Client: A tryptophan sits on one strand of my target, an SRPBCC family protein from Dietzia. My binder is an 80-residue, two-helix minibinder.

Target: MANKKVRSFESEIEINAPVSTVWEIVGEVENAPKWAPTTKKVRALGGRTKNGTWSLNLNKQGRVFWPTTSKVVDYVPGRRISNMATSGSEWVFELSEGAGGAGTTTLKQYRDAPAPVVSLFENVLSKATGGEDKFSKGLDKGVDSSLKRIKALAEQRSV

Starting binder: RRRRLRRLMRGFIKMFKEMMRELREKFENEIDDIRRKRGDDDEEVEEEVEELRELFEEVMEFLRREMRTGKRKLRRMMRR

Here is the predicted structure of the unmutated complex.
Amino acid sequence: MANKKVRSFESEIEINAPVSTVWEIVGEVENAPKWAPTTKKVRALGGRTKNGTWSLNLNKQGRVFWPTTSKVVDYVPGRRISNMATSGSEWVFELSEGAGGAGTTTLKQYRDAPAPVVSLFENVLSKATGGEDKFSKGLDKGVDSSLKRIKALAEQRSV
Amino acid sequence: RRRRLRRLMRGFIKMFKEMMRELREKFENEIDDIRRKRGDDDEEVEEEVEELRELFEEVMEFLRREMRTGKRKLRRMMRR
């Protein structure tokens, strides 16, 4: 497996809630409908989210629904979760103590996509999966909105 | 050129088939777990199982369509 990925859509937000609170939201893939604008439903297979968890996803944009699947490929409790789509792109959350100290969180989100130089196969795969435009548009539209929704959810949880 | 594209075709197909096999295994394990934890004659359990099965089959059909589309695109590239 090639280790090179091209990072894009990187953004971050400061959250006035502890890392543990933010992790409760982003570390469980079934929470995605609460904060991801194009995600309607996520059903994780095999219980609570962990490394290797597959999920069945139902997506919506406008009046269009489509199912997808994804797999958690990196999972470090309280610090990092990476969720890989069928295109080979990974969407990553990274958490760290925020600028305000232990009661705050810096939450970063980015996409690591297969490097064009490293894998012509993965480039063809991205183009050949038919969902390239929907996949990119959904993720692109969701980046800033997702971070803001996660912030709101975390700050509303009475801690 | 043509040899490289044939190798890409084989890898593409293999990746999708392995993904679908692993996903089916995880799905079947989930069904077994649901029934084991809550009993296999409970009406609510069987409704949950059926809803999950419907979603799973939709995802599997999505994957099959994506594989067919990818094969078609790769064949067009191989002609050139």
């Amino acid at each position: 497996m090639a280790n090179k990925k091209v990072r894009s859509f990187e953004s971050e937000i400061e959250i006035n809630a502890p890392v543990s609170t933010v992790w409760e939201i982003v570390g469980e893939v079934e929470n995605a409908p609460k904060w991801a604008p194009t995600t309607k439903k996520v059903r994780a297979l095999g219980g609570r989210t962990k490394n290797g968890t597959w999920s069945l996803n139902l997506n919506k944009q406008g009046r269009v629904f489509w199912p997808t699947t994804s797999k958690v490929v990196d999972y470090v409790p309280g610090r990092r979760i990476s969720n890989m789509a069928t295109s080979g792109s990974e969407w990553v959350f990274e958490l760290s103590e925020g600028a305000g100290g232990a009661g705050t969180t810096t939450l970063k989100q980015y996409r690591d996509a297969p490097a064009p130089v490293v894998s012509l196969f993965e480039n063809v795969l991205s183009k050949a999966t038919g969902g390239e435009d929907k996949f990119s548009k959904g993720l692109d539209k969701g980046v800033d909105s997702s971070l803001k929704r996660i912030k709101a959810l975390a700050e509303q949880r009475s801690v | 050129r043509r040899r490289r594209l044939r190798r890409l075709m084989r890898g593409f197909i293999k990746m999708f088939k392995e993904m679908m096999r692993e996903l089916r295994e995880k799905f079947e394990n989930e069904i077994d777990d649901i029934r084991r934890k809550r009993g296999d004659d409970d009406e609510e359990v069987e409704e949950e199982v059926e809803e999950l099965r419907e979603l799973f089959e939709e995802v599997m059909e999505f994957l099959r369509r994506e594989m067919r589309t990818g094969k078609r695109k790769l064949r067009r590239m191989m002609r050139r």

How do they meet?

Consultant: That tryptophan, the target's Trp54, lies against the binder's first helix, and both binder helices also reach a helical stretch around the target's Val124. All structures and binding effects here are computed, not measured. Every swap is in the binder, and each variant is compared with the parent sequence, the best design so far.

Client: Would Leu23 to Val with Leu52 to Ile be a predicted gain or loss for binding?

Consultant: A large loss, with no reliable pose. Leu23 rests on the target's Trp54, Leu56 and Thr69, and Leu52 on its Arg43. Both replacements branch near the backbone, which suits helices less, and valine has a shorter reach. Either could be responsible.

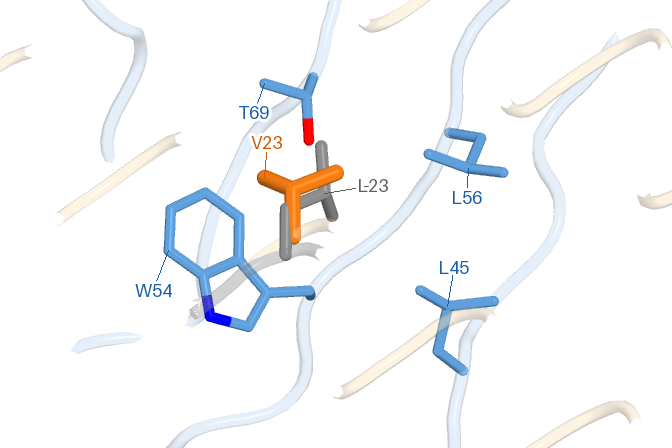
Leu23 to Val, overlaid on the earlier pose near the target's Trp54, Leu56 and Thr69, with the old side chain gray, the new orange and target residues blue. Throughout, dashed lines are the polar contacts of just the one model drawn; a bond that most other predictions lack is treated as absent in the text.

Client: Is modelled binding preserved, improved or reduced following Glu30 to Tyr and Leu55 to His?

Consultant: Sharply reduced, and the pose becomes uncertain. Glu30 forms a salt bridge with the target's Arg43 and a hydrogen bond to its Gly46 backbone, while Leu55 touches its Leu56. Tyrosine gives up the charge, and histidine makes a greasy contact more polar.

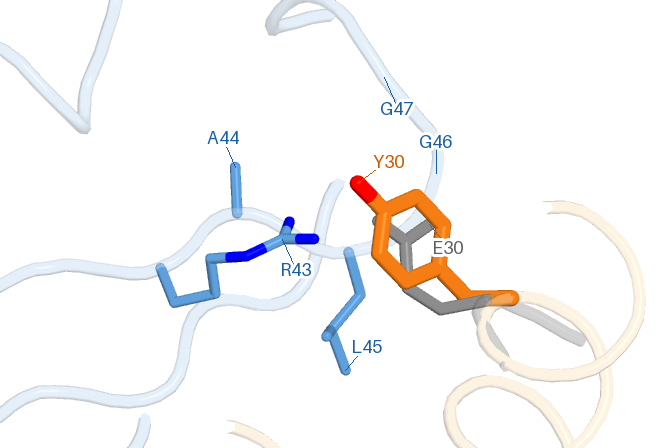
Glu30 to Tyr, overlaid on the earlier pose beside the target's Arg43, Leu45 and Gly46.

Client: Are Phe27 to Tyr, Ile31 to Val and Lys73 to Gly harmful or helpful in the predictions?

Consultant: Very harmful, apparently. Either ring at 27 only grazes the target's Leu45, and position 31 makes no lasting contact. Lys73, however, lies against the target's Lys127 and Ala128 and hydrogen-bonds to the Lys127 backbone. Glycine loses all that and may loosen the helix, making it the likeliest cause.

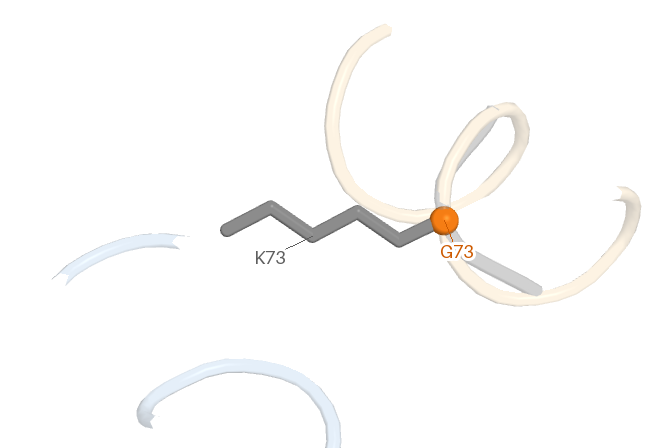
Lys73 to Gly, with the old binder overlaid on the new pose and no target residue near enough to draw.

Client: Do Asp33 to Arg, Leu55 to Phe and Leu74 to Phe leave predicted binding unchanged?

Consultant: No, it goes up, and this variant becomes the parent sequence. Where Leu55 reaches only the target's Leu56, Phe55 spreads across its Lys41, Arg43, Leu56, Asn57 and Leu58. Arg33 gains a contact with the target's Gly46 but sits near the like-charged Arg43, and position 74 loses the target's Val124. The broad ring at 55 plausibly explains the gain, though it is not tested alone.

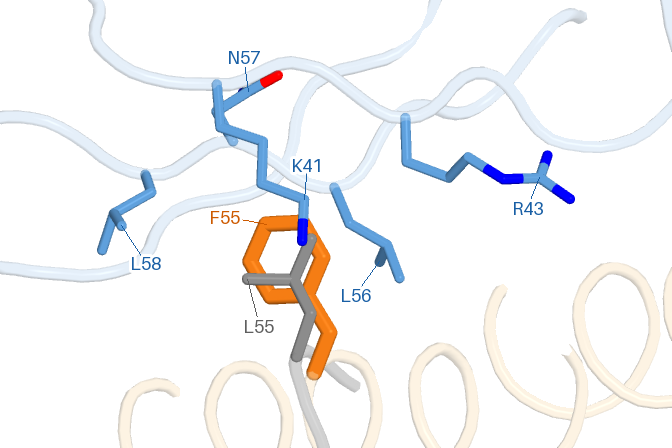
Leu55 to Phe among the target's Lys41, Arg43, Leu56, Asn57 and Leu58.

Client: Would Phe12 to Lys, Phe16 to Tyr and Glu66 to Leu be an expected gain or loss?

Consultant: Neither one, so the parent sequence stays. Position 12 moves from the target's Phe121 to Val117, position 16 from the edge of its Leu125 to Thr86, and position 66 from its Leu125 to Phe121 and Val124. This region seems able to trade partners at little cost.

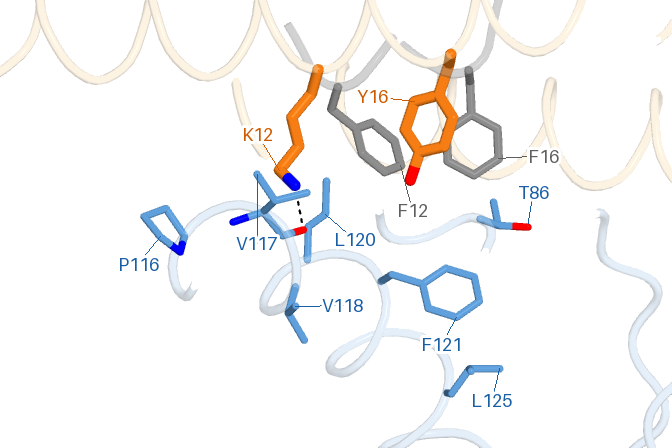
Phe12 to Lys and Phe16 to Tyr near the target's Thr86, Val117, Phe121 and Leu125.

Client: Is computed binding preserved, improved or reduced after Glu22 to Phe and Leu52 to Asp?

Consultant: Reduced, and the binder sits differently. Glu22 hydrogen-bonds to the target's Trp54 and pairs with its Lys71, whereas phenylalanine holds no steady contact. Asp52 replaces simple packing against the target's Arg43 with a salt bridge and a hydrogen bond to its Gly46 backbone. Those new bonds apparently cannot offset what is lost.

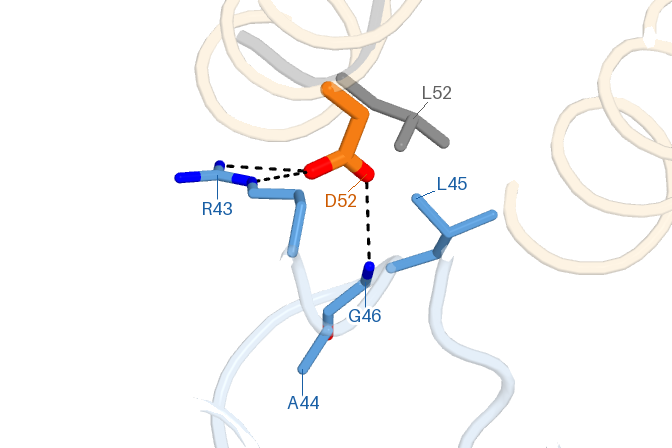
Leu52 to Asp near the target's Arg43, Leu45 and Gly46, with the old binder overlaid on the new pose.

Client: Are Phe16 to Ile, Glu22 to Asn and Met77 to Leu predicted to harm or help?

Consultant: To harm, and greatly, leaving no dependable pose. Phe16 only brushes the target's Leu125 and Met77 has no stable partner, so suspicion falls on position 22. Asparagine is shorter than glutamate and cannot form the salt bridge with the target's Lys71.

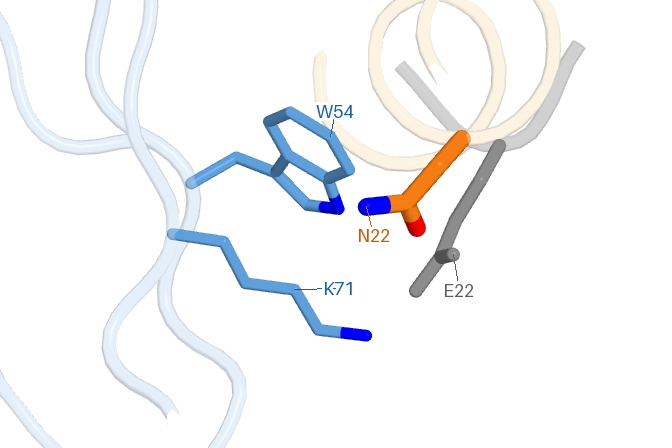
Glu22 to Asn, overlaid on the earlier pose beside the target's Trp54 and Lys71.

Client: Do Phe16 to Tyr, Phe27 to Tyr and Glu66 to Leu leave modelled binding unchanged?

Consultant: Yes, roughly, and the parent sequence stands. Tyr16 skims the target's Thr86 instead of Leu125, Tyr27 still grazes its Leu45, and Leu66 exchanges its Leu125 for Phe121. Since Tyr27 is tolerated here, it probably does not explain the earlier loss alongside Gly73.

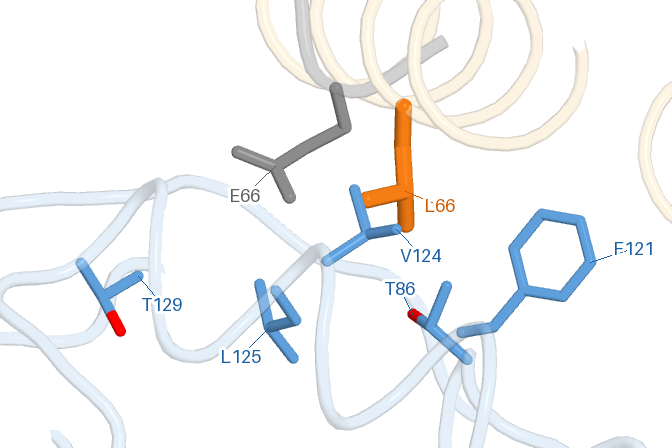
Glu66 to Leu near the target's Phe121, Val124 and Leu125.

Client: Would Leu23 to Val with Phe55 to Tyr be a computed gain or loss?

Consultant: A heavy loss, with no trustworthy pose. Valine again shortens the side chain facing the target's Trp54 and Leu56, and tyrosine adds a hydroxyl to the ring between its Lys41 and Leu58. Both Val23 variants fare badly, so tyrosine's own effect is unclear.

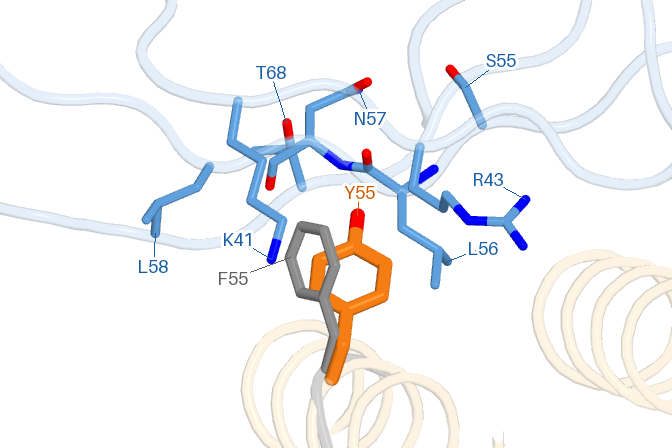
Phe55 to Tyr, overlaid on the earlier pose among the target's Lys41, Arg43, Leu56 and Leu58.

Client: Is predicted binding preserved, improved or reduced following Val59 to Ser and Phe62 to Gln?

Consultant: Reduced. Val59 sits against the target's Leu56, Thr68 and Thr69, which the smaller, polar serine hardly reaches. Gln62 keeps the target's Pro67 but loses Thr68. Thinner packing on this strand surface may be the cost.

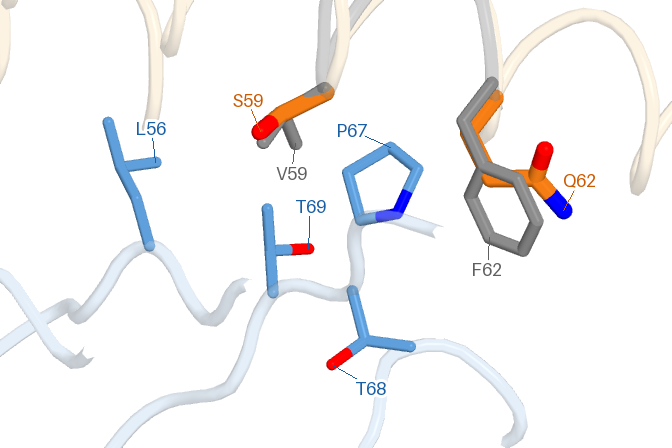
Val59 to Ser and Phe62 to Gln beside the target's Leu56, Pro67, Thr68 and Thr69.

Client: Do the predictions find Phe55 to Gln with Val59 to Ile harmful or helpful?

Consultant: Severely harmful, apparently, with no settled pose. Both original residues touch the target's Leu56. Glutamine removes the broad nonpolar face, and isoleucine may crowd the space valine fills, but the effects cannot be separated.

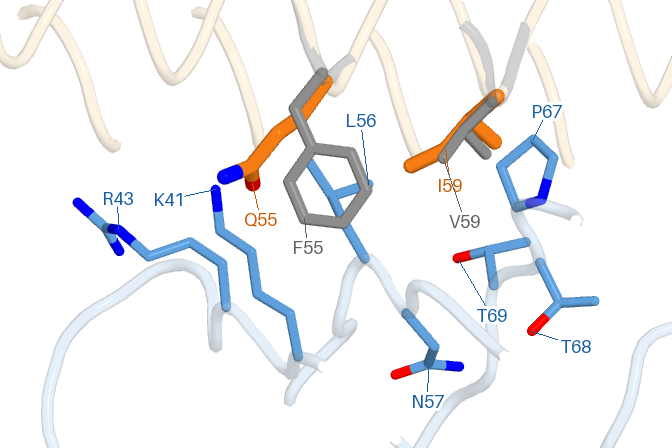
Phe55 to Gln and Val59 to Ile, overlaid on the earlier pose near the target's Arg43, Leu56 and Thr69.

Client: Do Phe55 to Glu and Glu66 to Trp leave expected binding unchanged?

Consultant: No, it falls steeply, and the placement is unreliable. Glutamate might seem suited to the target's Lys41 and Arg43, but it also puts a charge by its Leu56 and Leu58, which the ring covers. Tryptophan adds bulk where Glu66 meets the target's Leu125, and may contribute.

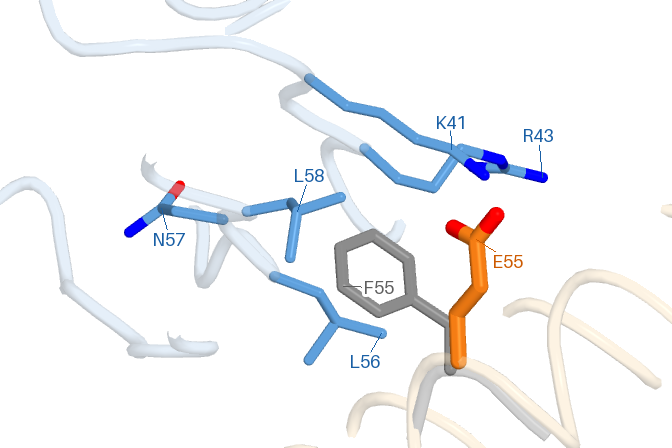
Phe55 to Glu, overlaid on the earlier pose among the target's Lys41, Arg43, Leu56 and Leu58.

Client: Would Met19 to Ile with Ile34 to Asp be a modelled gain or loss?

Consultant: A major loss, without a convincing pose. Met19 lies on the target's Trp54 and Thr86, where branched isoleucine may fit poorly. Ile34 only skims the target's Arg43, but aspartate could unsettle the binder's helix. The contacts do not decide between them.

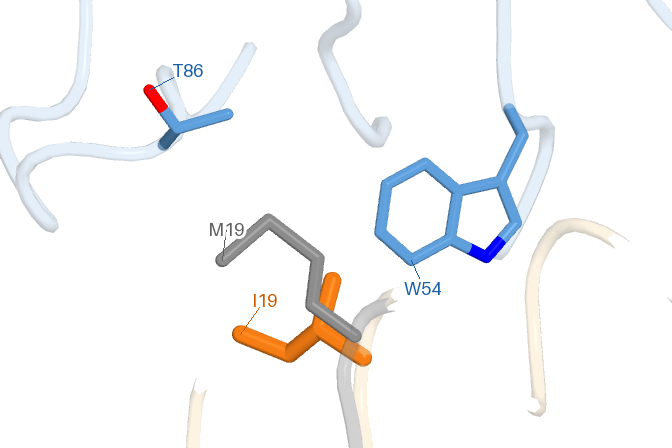
Met19 to Ile, overlaid on the earlier pose beside the target's Trp54 and Thr86.

Client: Is computed binding preserved, improved or reduced after Phe12 to Ser, Met15 to Asn and Phe62 to Gln?

Consultant: About preserved, so the parent sequence remains. Ser12 lets go of the target's Phe121, Asn15 loses a faint touch on its Thr86, and Gln62 again keeps only its Pro67. Tolerance of Gln62 here points to Ser59 as the trouble in their earlier pairing.

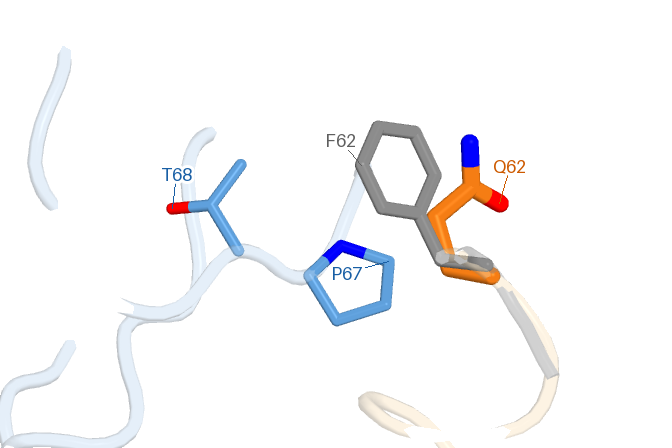
Phe62 to Gln beside the target's Pro67 and Thr68.

Client: Are Leu5 to Val, Phe27 to Trp and Leu52 to Gly expected to be harmful or helpful?

Consultant: Strongly harmful, apparently, and no pose is credible. Leu5 and Phe27 only graze the target's Leu120 and Leu45, respectively. Glycine removes Leu52's packing against the target's Arg43 and may weaken the helix, while the larger tryptophan could crowd its neighbours.

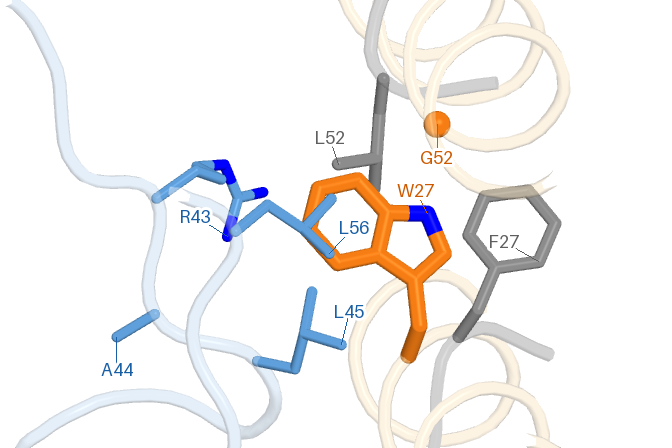
Phe27 to Trp and Leu52 to Gly, overlaid on the earlier pose near the target's Arg43, Leu45 and Leu56.

Client: Do Met19 to Asn and Glu58 to Ala leave predicted binding unchanged?

Consultant: No, it rises, and both swaps enter the parent sequence. Asn19 keeps the target's Trp54 but releases Thr86, and Ala58, like the glutamate, just brushes its Pro67. Elsewhere, the binder's Leu8, Phe12 and Val59 pick up the target's Pro116, Ser87 and Pro67, respectively, while Phe62 and Leu63 lose its Thr68 and Thr69. The binder may settle slightly differently, but the swapped residues' contacts do not explain the gain.

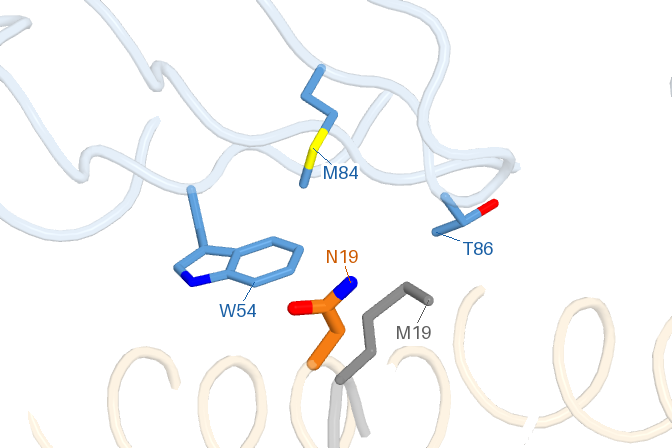
Met19 to Asn beside the target's Trp54, Met84 and Thr86.

Client: Which design is best overall?

Consultant: That one, with a confidently modelled interface and better predicted binding than the start. It carries Met19 to Asn, Asp33 to Arg, Leu55 to Phe, Glu58 to Ala and Leu74 to Phe.

Final binder: RRRRLRRLMRGFIKMFKENMRELREKFENEIDRIRRKRGDDDEEVEEEVEELREFFEAVMEFLRREMRTGKRKFRRMMRR

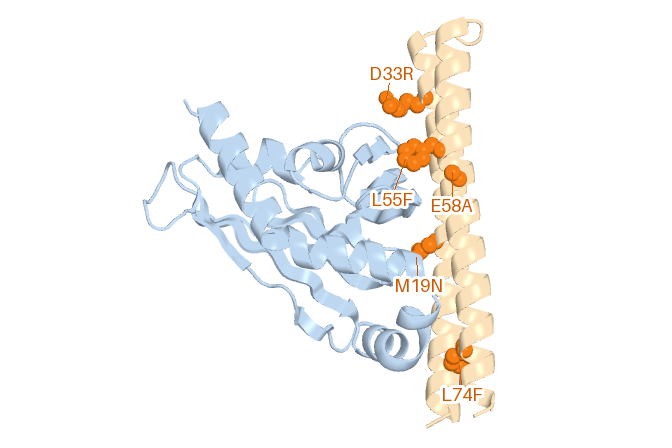
The final complex, with the target pale blue, the binder pale orange and side chains that differ from the start as orange spheres.

Client: So what does this target want from a binder?

Consultant: The predictions favor nonpolar cover around the target's Leu56: leucine at binder position 23, a broad phenylalanine at 55 and a compact valine at 59. Beside these they favor glutamates, at 22 for the target's Trp54 and Lys71 and at 30 for its Arg43 and Gly46 backbone. They also favor keeping Leu52, and Lys73 against the target's Ala128. Binder positions 12, 15, 16 and 62 look more forgiving, and 19 accepts a small polar side chain.

Because the swaps come in groups, each warning is an inference. The predictions argue against shortening Leu23, removing either glutamate's charge, putting glycine in the helices, or placing polar side chains at 55 and 59.